# Minibinder Substitutions at the Surface of a DUF3299 Domain-Containing Protein

The target is a DUF3299 domain-containing protein from Burkholderiales, and the sequence shown may be one domain of it.

Target sequence: MHSPLSPFAPLAARADVVAWSVLTDIKTQIQNRRIVPVYTPAVAALNQKTQRLQGFMVPLGPGEQQRHFLLASVPPTCAFCTPGGPESMVEVRTREPVKYSLNAVVVEGKFHVLQNDPYGLYYRITEAVGVK

Starting binder sequence: DDEWIDEKEREFSRIAEAMKRFGEDPLFEFFVETYREYSREYKELKRNPDGDEKDIKLIKERIRGILQMMKKYLQYLARRARQ

The two are predicted to dock like this:
Amino acid sequence: MHSPLSPFAPLAARADVVAWSVLTDIKTQIQNRRIVPVYTPAVAALNQKTQRLQGFMVPLGPGEQQRHFLLASVPPTCAFCTPGGPESMVEVRTREPVKYSLNAVVVEGKFHVLQNDPYGLYYRITEAVGVK
Amino acid sequence: DDEWIDEKEREFSRIAEAMKRFGEDPLFEFFVETYREYSREYKELKRNPDGDEKDIKLIKERIRGILQMMKKYLQYLARRARQ
Repeated sequence: MHSPLSPFAPLAARADVVAWSVLTDIKTQIQNRRIVPVYTPAVAALNQKTQRLQGFMVPLGPGEQQRHFLLASVPPTCAFCTPGGPESMVEVRTREPVKYSLNAVVVEGKFHVLQNDPYGLYYRITEAVGVK
Repeated sequence: DDEWIDEKEREFSRIAEAMKRFGEDPLFEFFVETYREYSREYKELKRNPDGDEKDIKLIKERIRGILQMMKKYLQYLARRARQ
């Protein structure tokens, strides 16, 4: 259990989730003046399969019960955290609502490795549900 | 007259101005739209006399968070431009 007075606590290690290092350890290249990802075989192997992810919610919709949010590797309010790009976030579209929390959450759903996403996202998880 | 949101709008404007040197960026525009949705929600909550102070506190945290993400993303783009 994270202390309520420790907003910068690191993510607890969990063997049952995809490690952020797998998602972030990719290369990029410039193509037509855009940054595009060059995914590893490890990342490609996750595509279109059920995965669990742990991270911090960035809501994309109103209210406490969230059906659409980003999951980030670090808290969005952390001033001291290293800047990251789209490799360090996953768009989440839920099947069931997930209650907004400042603490890390775990979601499970169908994982997508994106190509040419119109918002420049690299990863999406769909039909996601919150996991204890 | 709401000084808190006026300060956040000024902060947003500074970030958007600093972003201009990187040209159009779809992920930044996604963050801009997210900020605008949060700002609209904040203003709706403030206009409602039955507005819940817990909801106002939460949306303030969301506004702070998305502005910080936009600043971090700008730093990320700057770092990549040096490579």

All structures and all binding outcomes reported here are computed predictions, not laboratory measurements.

## The glycine-proline loop and its surroundings

The first variant carries Y76A. Tyr76 sits on the binder's helix 3, where its ring lies against the target's Gly84, Gly85 and Pro86. The variant scores far below the starting design, which stays the incumbent. Ala76 keeps only a marginal touch on the target's Gly84. The likely reason is lost contact area: a methyl group is too small to cover the loop that the aromatic ring covers.

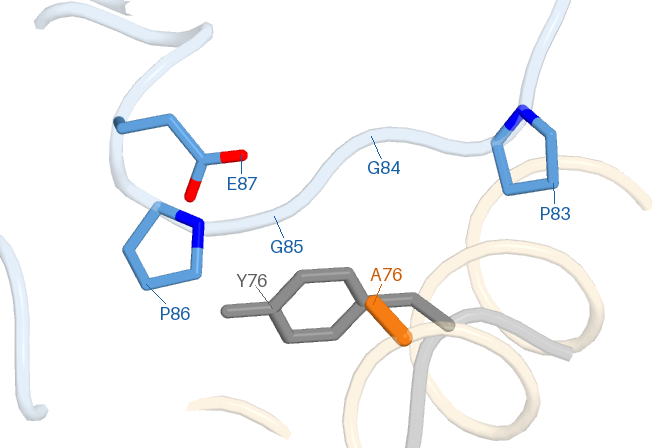
Close-up of Y76A, with the old side chain in gray, the new one in orange and the target's Pro83, Gly84, Gly85, Pro86 and Glu87 in blue. These views use one predicted model apiece and draw its polar contacts as dashes; the text goes by what most predictions agree on, which may be fewer bonds.

The next variant tests E37V on helix 2. In the incumbent, the binder's Glu37 has no lasting contact with the target, so the substitution trades a charged side chain for a small hydrophobic one at a position that is not engaged. The two designs rank about the same, and the incumbent is kept. Val37 makes no steady contact either, which probably explains why so little changes.

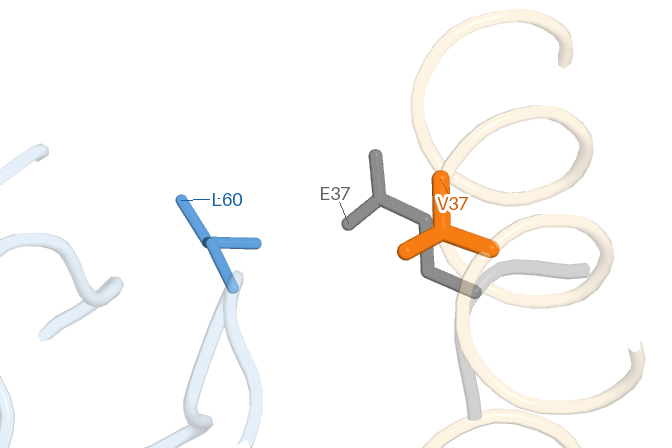
Close-up of E37V, with the target's Leu60 drawn.

K72H returns to helix 3. Lys72 of the binder hydrogen-bonds to the backbone of the target's Cys78 and Cys81 and rests against Pro83. With histidine in its place, the score is level with the incumbent's, and the substitution is not carried forward. His72 retains the bond to the backbone of Cys78 but loses the one to Cys81 and the contact with Pro83. The prediction therefore seems not to depend on the full set of lysine contacts.

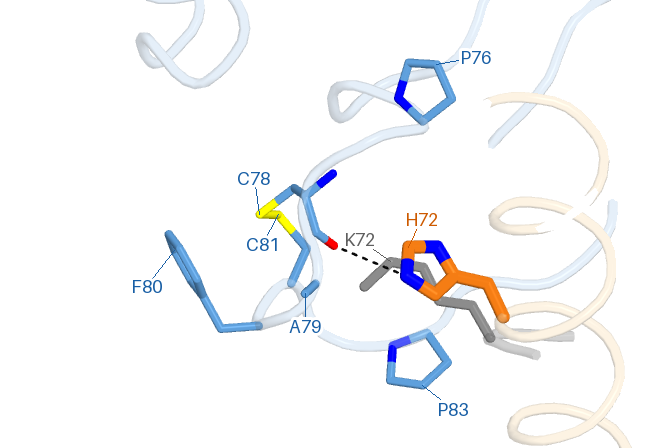
Close-up of K72H, with the target's Pro76, Cys78, Ala79, Phe80, Cys81 and Pro83 drawn.

L27W enlarges a hydrophobic residue on helix 2. Leu27 nestles against the target's Pro86, Met89 and Leu121, while its backbone bonds to the backbone of Tyr119. This variant ranks far worse, leaving the incumbent in place. The model does not settle on a reliable placement for it, so no new contacts can be read. Tryptophan is much bulkier than leucine, and a plausible inference is that this hydrophobic site has no room for it.

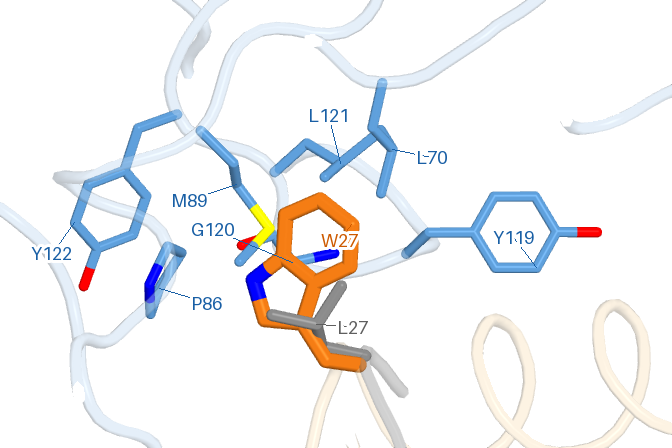
Close-up of L27W, laid onto the earlier design's pose, with the target's Leu70, Pro86, Met89, Tyr119, Gly120, Leu121 and Tyr122 drawn.

## The proline-rich loops

R62Q replaces a long, positively charged side chain on helix 3 with a shorter, neutral one. Arg62 of the binder lies against the target's Pro59 and hydrogen-bonds to the backbone of Gly63. The variant scores far above the starting design and becomes the new incumbent. Gln62 keeps the bond to Gly63 and now meets the target's Pro62 and Tyr100. Nearby, the binder's Glu37 and Tyr38 gain contact with Pro62, and Tyr38 also reaches Gly61, although Met69 loses Pro76. A shorter polar side chain may let the helices sit closer to this loop; whether length or charge matters more cannot be told from one substitution.

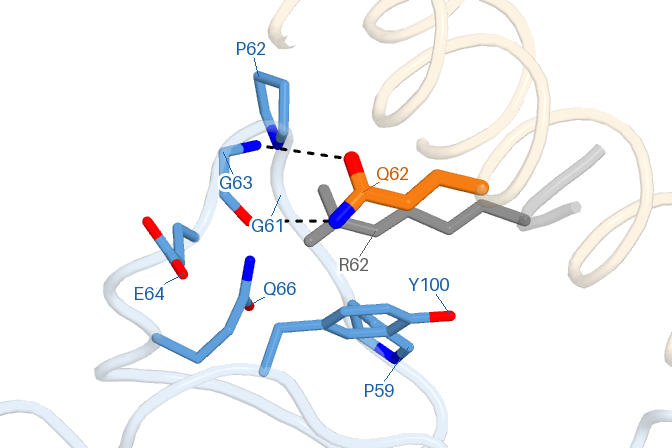
Close-up of R62Q, with the target's Pro59, Gly61, Pro62, Gly63, Glu64, Gln66 and Tyr100 drawn.

Q68Y, built on that new incumbent, puts an aromatic ring on helix 3 where Gln68 of the binder rests against the target's Pro76. It ranks worse, so glutamine stays. This happens even though Tyr68 holds on to Pro76 and adds both packing and a backbone-directed hydrogen bond at Cys78. Elsewhere, the binder's Leu27 loses Met89, Gln62 loses Tyr100 and Lys72 loses Pro76. The larger side chain perhaps gains its own contacts at the expense of its neighbors'.

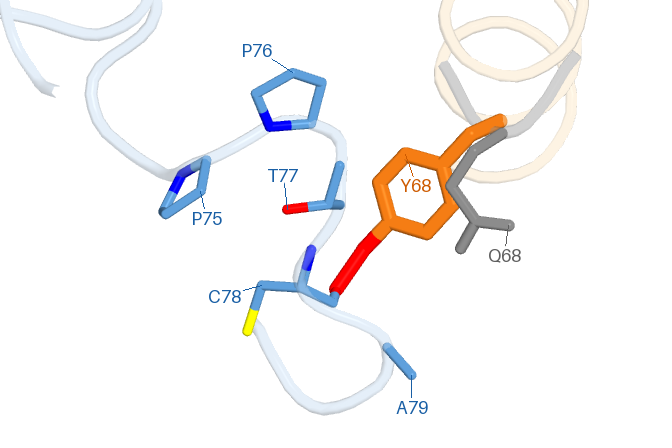
Close-up of Q68Y, with the target's Pro75, Pro76, Thr77, Cys78 and Ala79 drawn.

Y76Q revisits the position of the first variant, this time with a polar side chain longer than alanine's. The incumbent's Tyr76 still covers the target's Gly84, Gly85 and Pro86. The glutamine variant scores far below the incumbent and is dropped. Gln76 does make contact, with Pro83 and Gly84, but Gly85 and Pro86 are left uncovered, and the binder's Arg79 loses its bond to the backbone of Pro83. Alanine and glutamine both fail to replace the tyrosine, which suggests that the aromatic ring itself matters here.

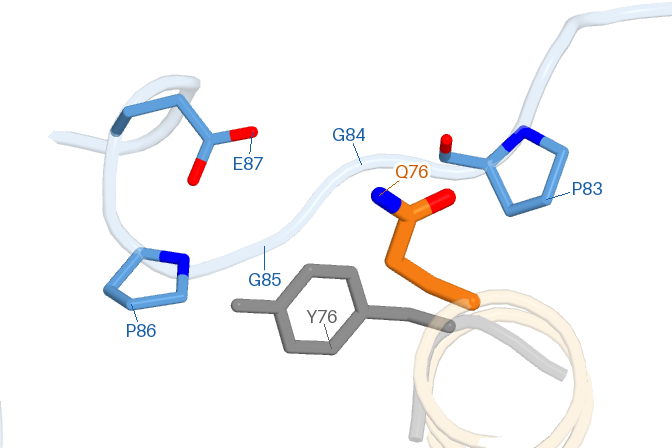
Close-up of Y76Q, with the target's Pro83, Gly84, Gly85, Pro86 and Glu87 drawn.

Y38H exchanges one ring for a smaller, more polar one on helix 2. Tyr38 of the binder hydrogen-bonds to the backbone of the target's Pro59 and Gly61 and lies against Pro59, Gly61 and Pro62. The histidine variant ranks better than the incumbent and takes its place. His38 keeps the bond to Pro59 and touches Pro59, Leu60 and Gly61, giving up Pro62. Other binder residues gain as well: Glu33 bonds to Tyr119, Arg80 to Thr28, and Lys72 rests on Pro83. A smaller ring that can still hydrogen-bond may suit this loop better, though the gains elsewhere could contribute equally.

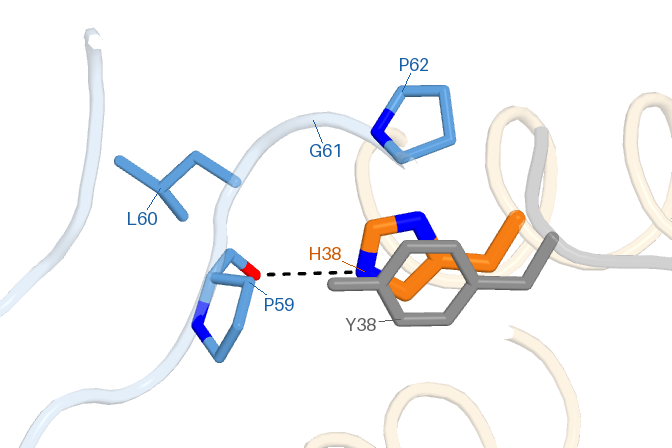
Close-up of Y38H, with the target's Pro59, Leu60, Gly61 and Pro62 drawn.

## Helix 3 along the target's loops

K54A removes a charge from helix 3. Lys54 of the binder forms a salt bridge with the target's Glu64. The score hardly moves, and the incumbent is retained. Ala54 has no steady contact with the target, so the salt bridge is simply lost. Charge pairs at an exposed surface often contribute little, because water competes for both partners, and that may be the case here.

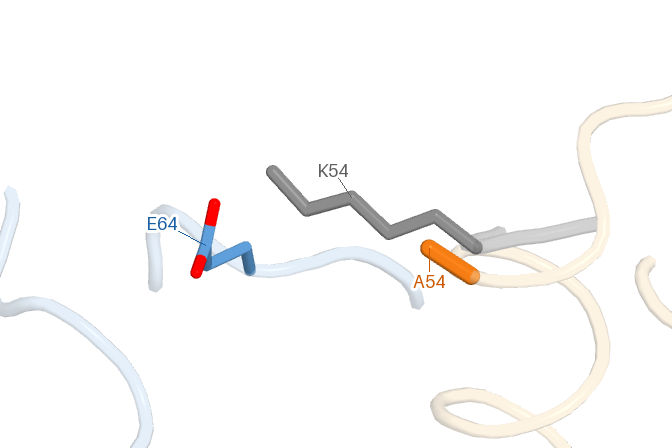
Close-up of K54A, with the target's Glu64 drawn.

R79L swaps another positive charge for a hydrophobic side chain. In the incumbent, the binder's Arg79 hydrogen-bonds to the backbone of the target's Pro83. The variant is ranked on a par with the incumbent, which remains. Leu79 only grazes Pro83, and the binder's Lys72 gives up its packing on Pro76 and Pro83. Neither the arginine's bond nor those lysine contacts appear essential to the prediction.

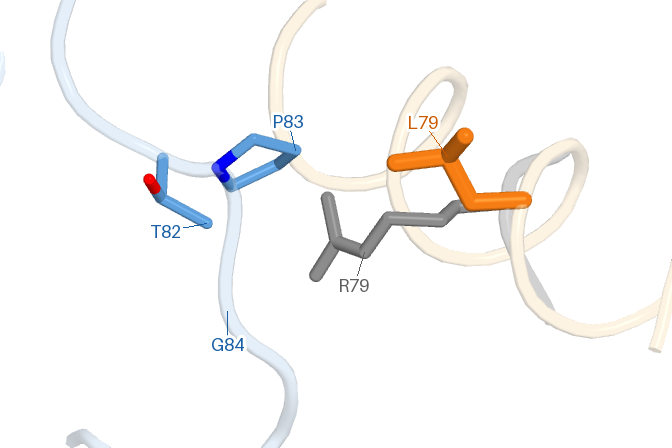
Close-up of R79L, with the target's Thr82, Pro83 and Gly84 drawn.

Q75R lengthens a neutral side chain and adds a positive charge. Gln75 of the binder lies on the target's Pro83. The outcome is again a near tie, and the incumbent keeps its glutamine. Arg75 leaves Pro83 for a faint touch on Ala79, while Glu61 of the binder loses Tyr100 and Gln68 loses Pro76. The contacts alone do not show why these losses cost so little.

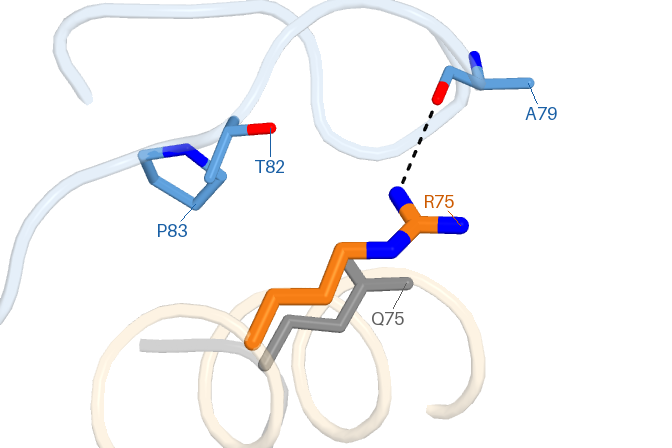
Close-up of Q75R, with the target's Ala79, Thr82 and Pro83 drawn.

K72M is a second look at Lys72, which in the current incumbent contacts the target's Pro76 and Pro83 and hydrogen-bonds to the backbone of Cys78 and Cys81. Methionine leaves the score essentially unchanged, and lysine stays. Met72 still lies on Pro83, but without a polar group at its end it forms neither backbone bond. Taken with the earlier histidine result, this suggests that position 72 accepts quite different side chains.

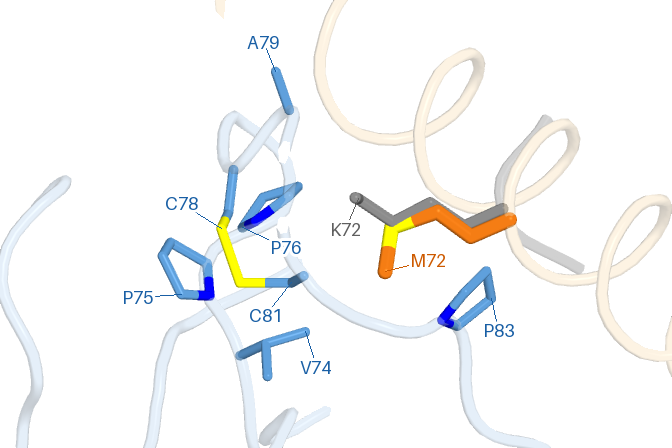
Close-up of K72M, with the target's Val74, Pro75, Pro76, Cys78, Ala79, Cys81 and Pro83 drawn.

G65A adds a single methyl group on helix 3, where the binder's Gly65 lightly brushes the target's Pro76. Here too the ranking is about equal, and the incumbent stands. Ala65 makes fuller contact with Pro76, yet Glu61 of the binder loses Tyr100 and Leu102, and Lys72 loses Pro76. The local gain may be offset by these losses.

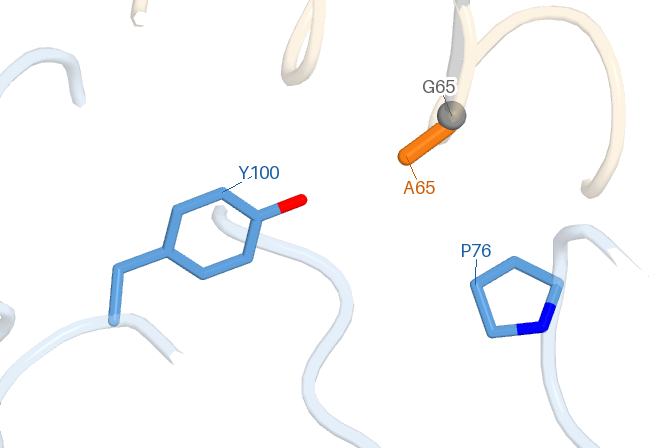
Close-up of G65A, with the target's Pro76 and Tyr100 drawn.

## Both helices across the loops and strands

E41W places a large aromatic side chain on helix 2, where Glu41 of the binder already lies against the target's Pro62. It scores neither clearly above nor clearly below the incumbent, which is kept. Trp41 holds the same proline. The binder's His38 moves its hydrogen bond from the backbone of Pro59 to that of Gly61, and Glu61 loses Tyr100 and Leu102. The extra aromatic surface seems to bring no new partner within reach.

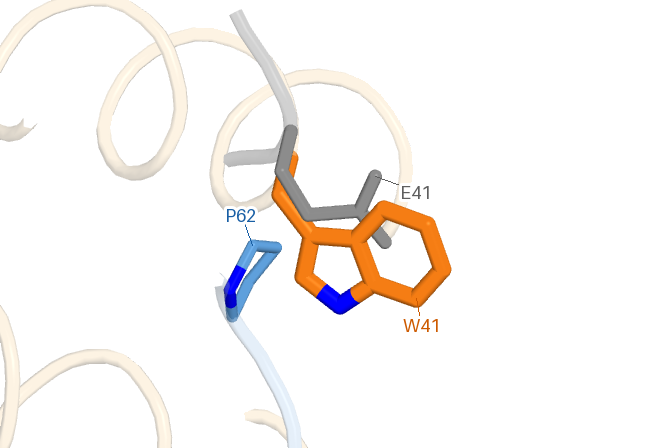
Close-up of E41W, with the target's Pro62 drawn.

R80Q shortens and neutralizes a side chain on helix 3. Arg80 of the binder hydrogen-bonds to the target's Thr28 and packs against Ile35, both on strands. The variant performs much as the incumbent does and is not adopted. Gln80 keeps Ile35 but loses the bond to Thr28, so that bond appears to carry little weight in the prediction.

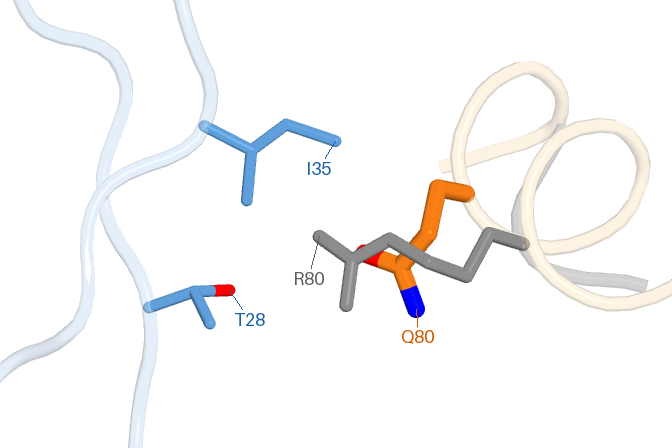
Close-up of R80Q, with the target's Thr28 and Ile35 drawn.

F31L trims an aromatic residue on helix 2 to a smaller hydrophobic one. Phe31 of the binder covers the target's Leu70 and Met89. No meaningful change in rank follows, and phenylalanine remains. Leu31 barely reaches Leu70 and no longer meets Met89; the binder's Glu33 also loses its bond to Tyr119. Why such a visible loss of contact leaves the score level is not clear from the model.

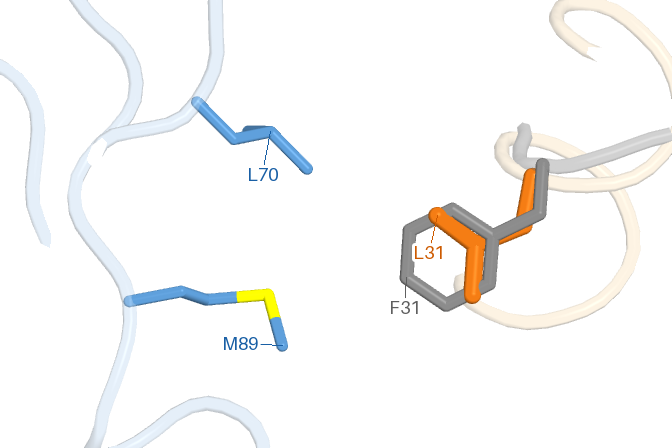
Close-up of F31L, with the target's Leu70 and Met89 drawn.

T34N offers a more polar side chain on helix 2, where Thr34 of the binder sits against the target's Leu60. The result is indistinguishable from the incumbent's, so threonine is retained. Asn34 keeps Leu60 and adds a hydrogen bond to the backbone of Pro59, but the binder's His38 gives up its own bond there and turns to Gly61. One bond to Pro59 seems to replace another, which would fit the flat outcome.

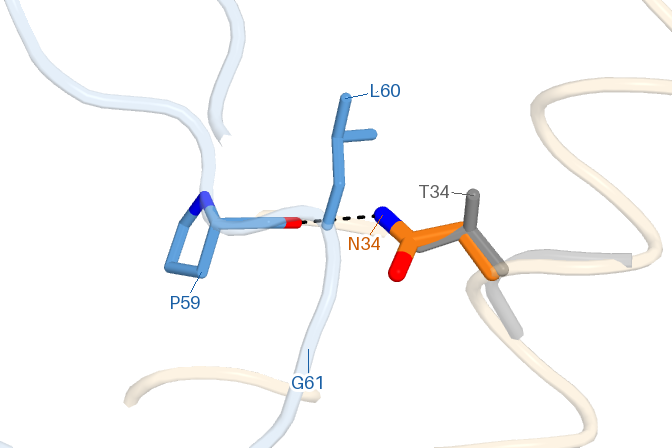
Close-up of T34N, with the target's Pro59, Leu60 and Gly61 drawn.

Q68G removes the whole side chain at the position where tyrosine was tried earlier. Gln68 of the binder rests on the target's Pro76. The glycine variant ranks better than the incumbent and replaces it. Gly68 itself only skims Pro76, but the neighboring Met69 of the binder gains Ala72, Pro76 and Met89. Glu33 and Glu61 lose contacts. A plausible reading is that clearing space at position 68 lets the hydrophobic Met69 cover more of the target.

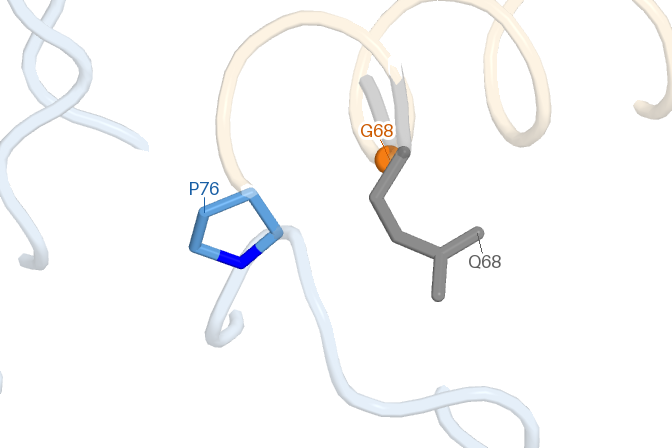
Close-up of Q68G, with the target's Pro76 drawn.

The overall best design is this Q68G variant, which combines R62Q/Y38H/Q68G and is predicted to rank far better than the starting design.

Final binder sequence: DDEWIDEKEREFSRIAEAMKRFGEDPLFEFFVETYREHSREYKELKRNPDGDEKDIKLIKEQIRGILGMMKKYLQYLARRARQ

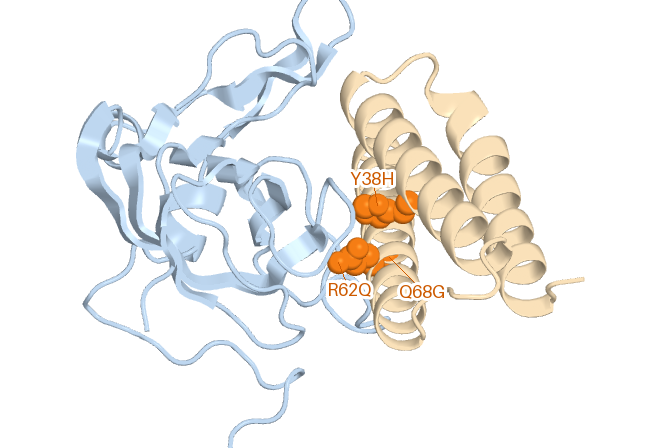
The whole final complex, with the target in pale blue, the binder in pale orange and the side chains that differ from the start as orange spheres.

## What this target wants from a binder

The predictions favor an aromatic side chain at binder position 76, over the target's Gly84, Gly85 and Pro86; both alanine and glutamine are far worse there. At position 27, among Pro86, Met89 and Leu121, they favor leucine and warn against tryptophan, though only that one replacement is tested.

Against the loop from Pro59 to Gly63, they favor a neutral glutamine at position 62 over arginine, and histidine at 38 over tyrosine. Beside Pro76, they favor little bulk at position 68: glycine ranks above glutamine, and tyrosine, tried before Y38H was in place, ranks below it. Met69 then supplies the hydrophobic contact.

Many other contacts look replaceable one at a time, including the polar ones made by Lys54, Lys72, Arg79 and Arg80 and the packing of Phe31. That does not show they can all be lost together. The broader caution is that a new contact is not a gain in itself: at position 68, the side chain with more contacts of its own is the one predicted to do worse.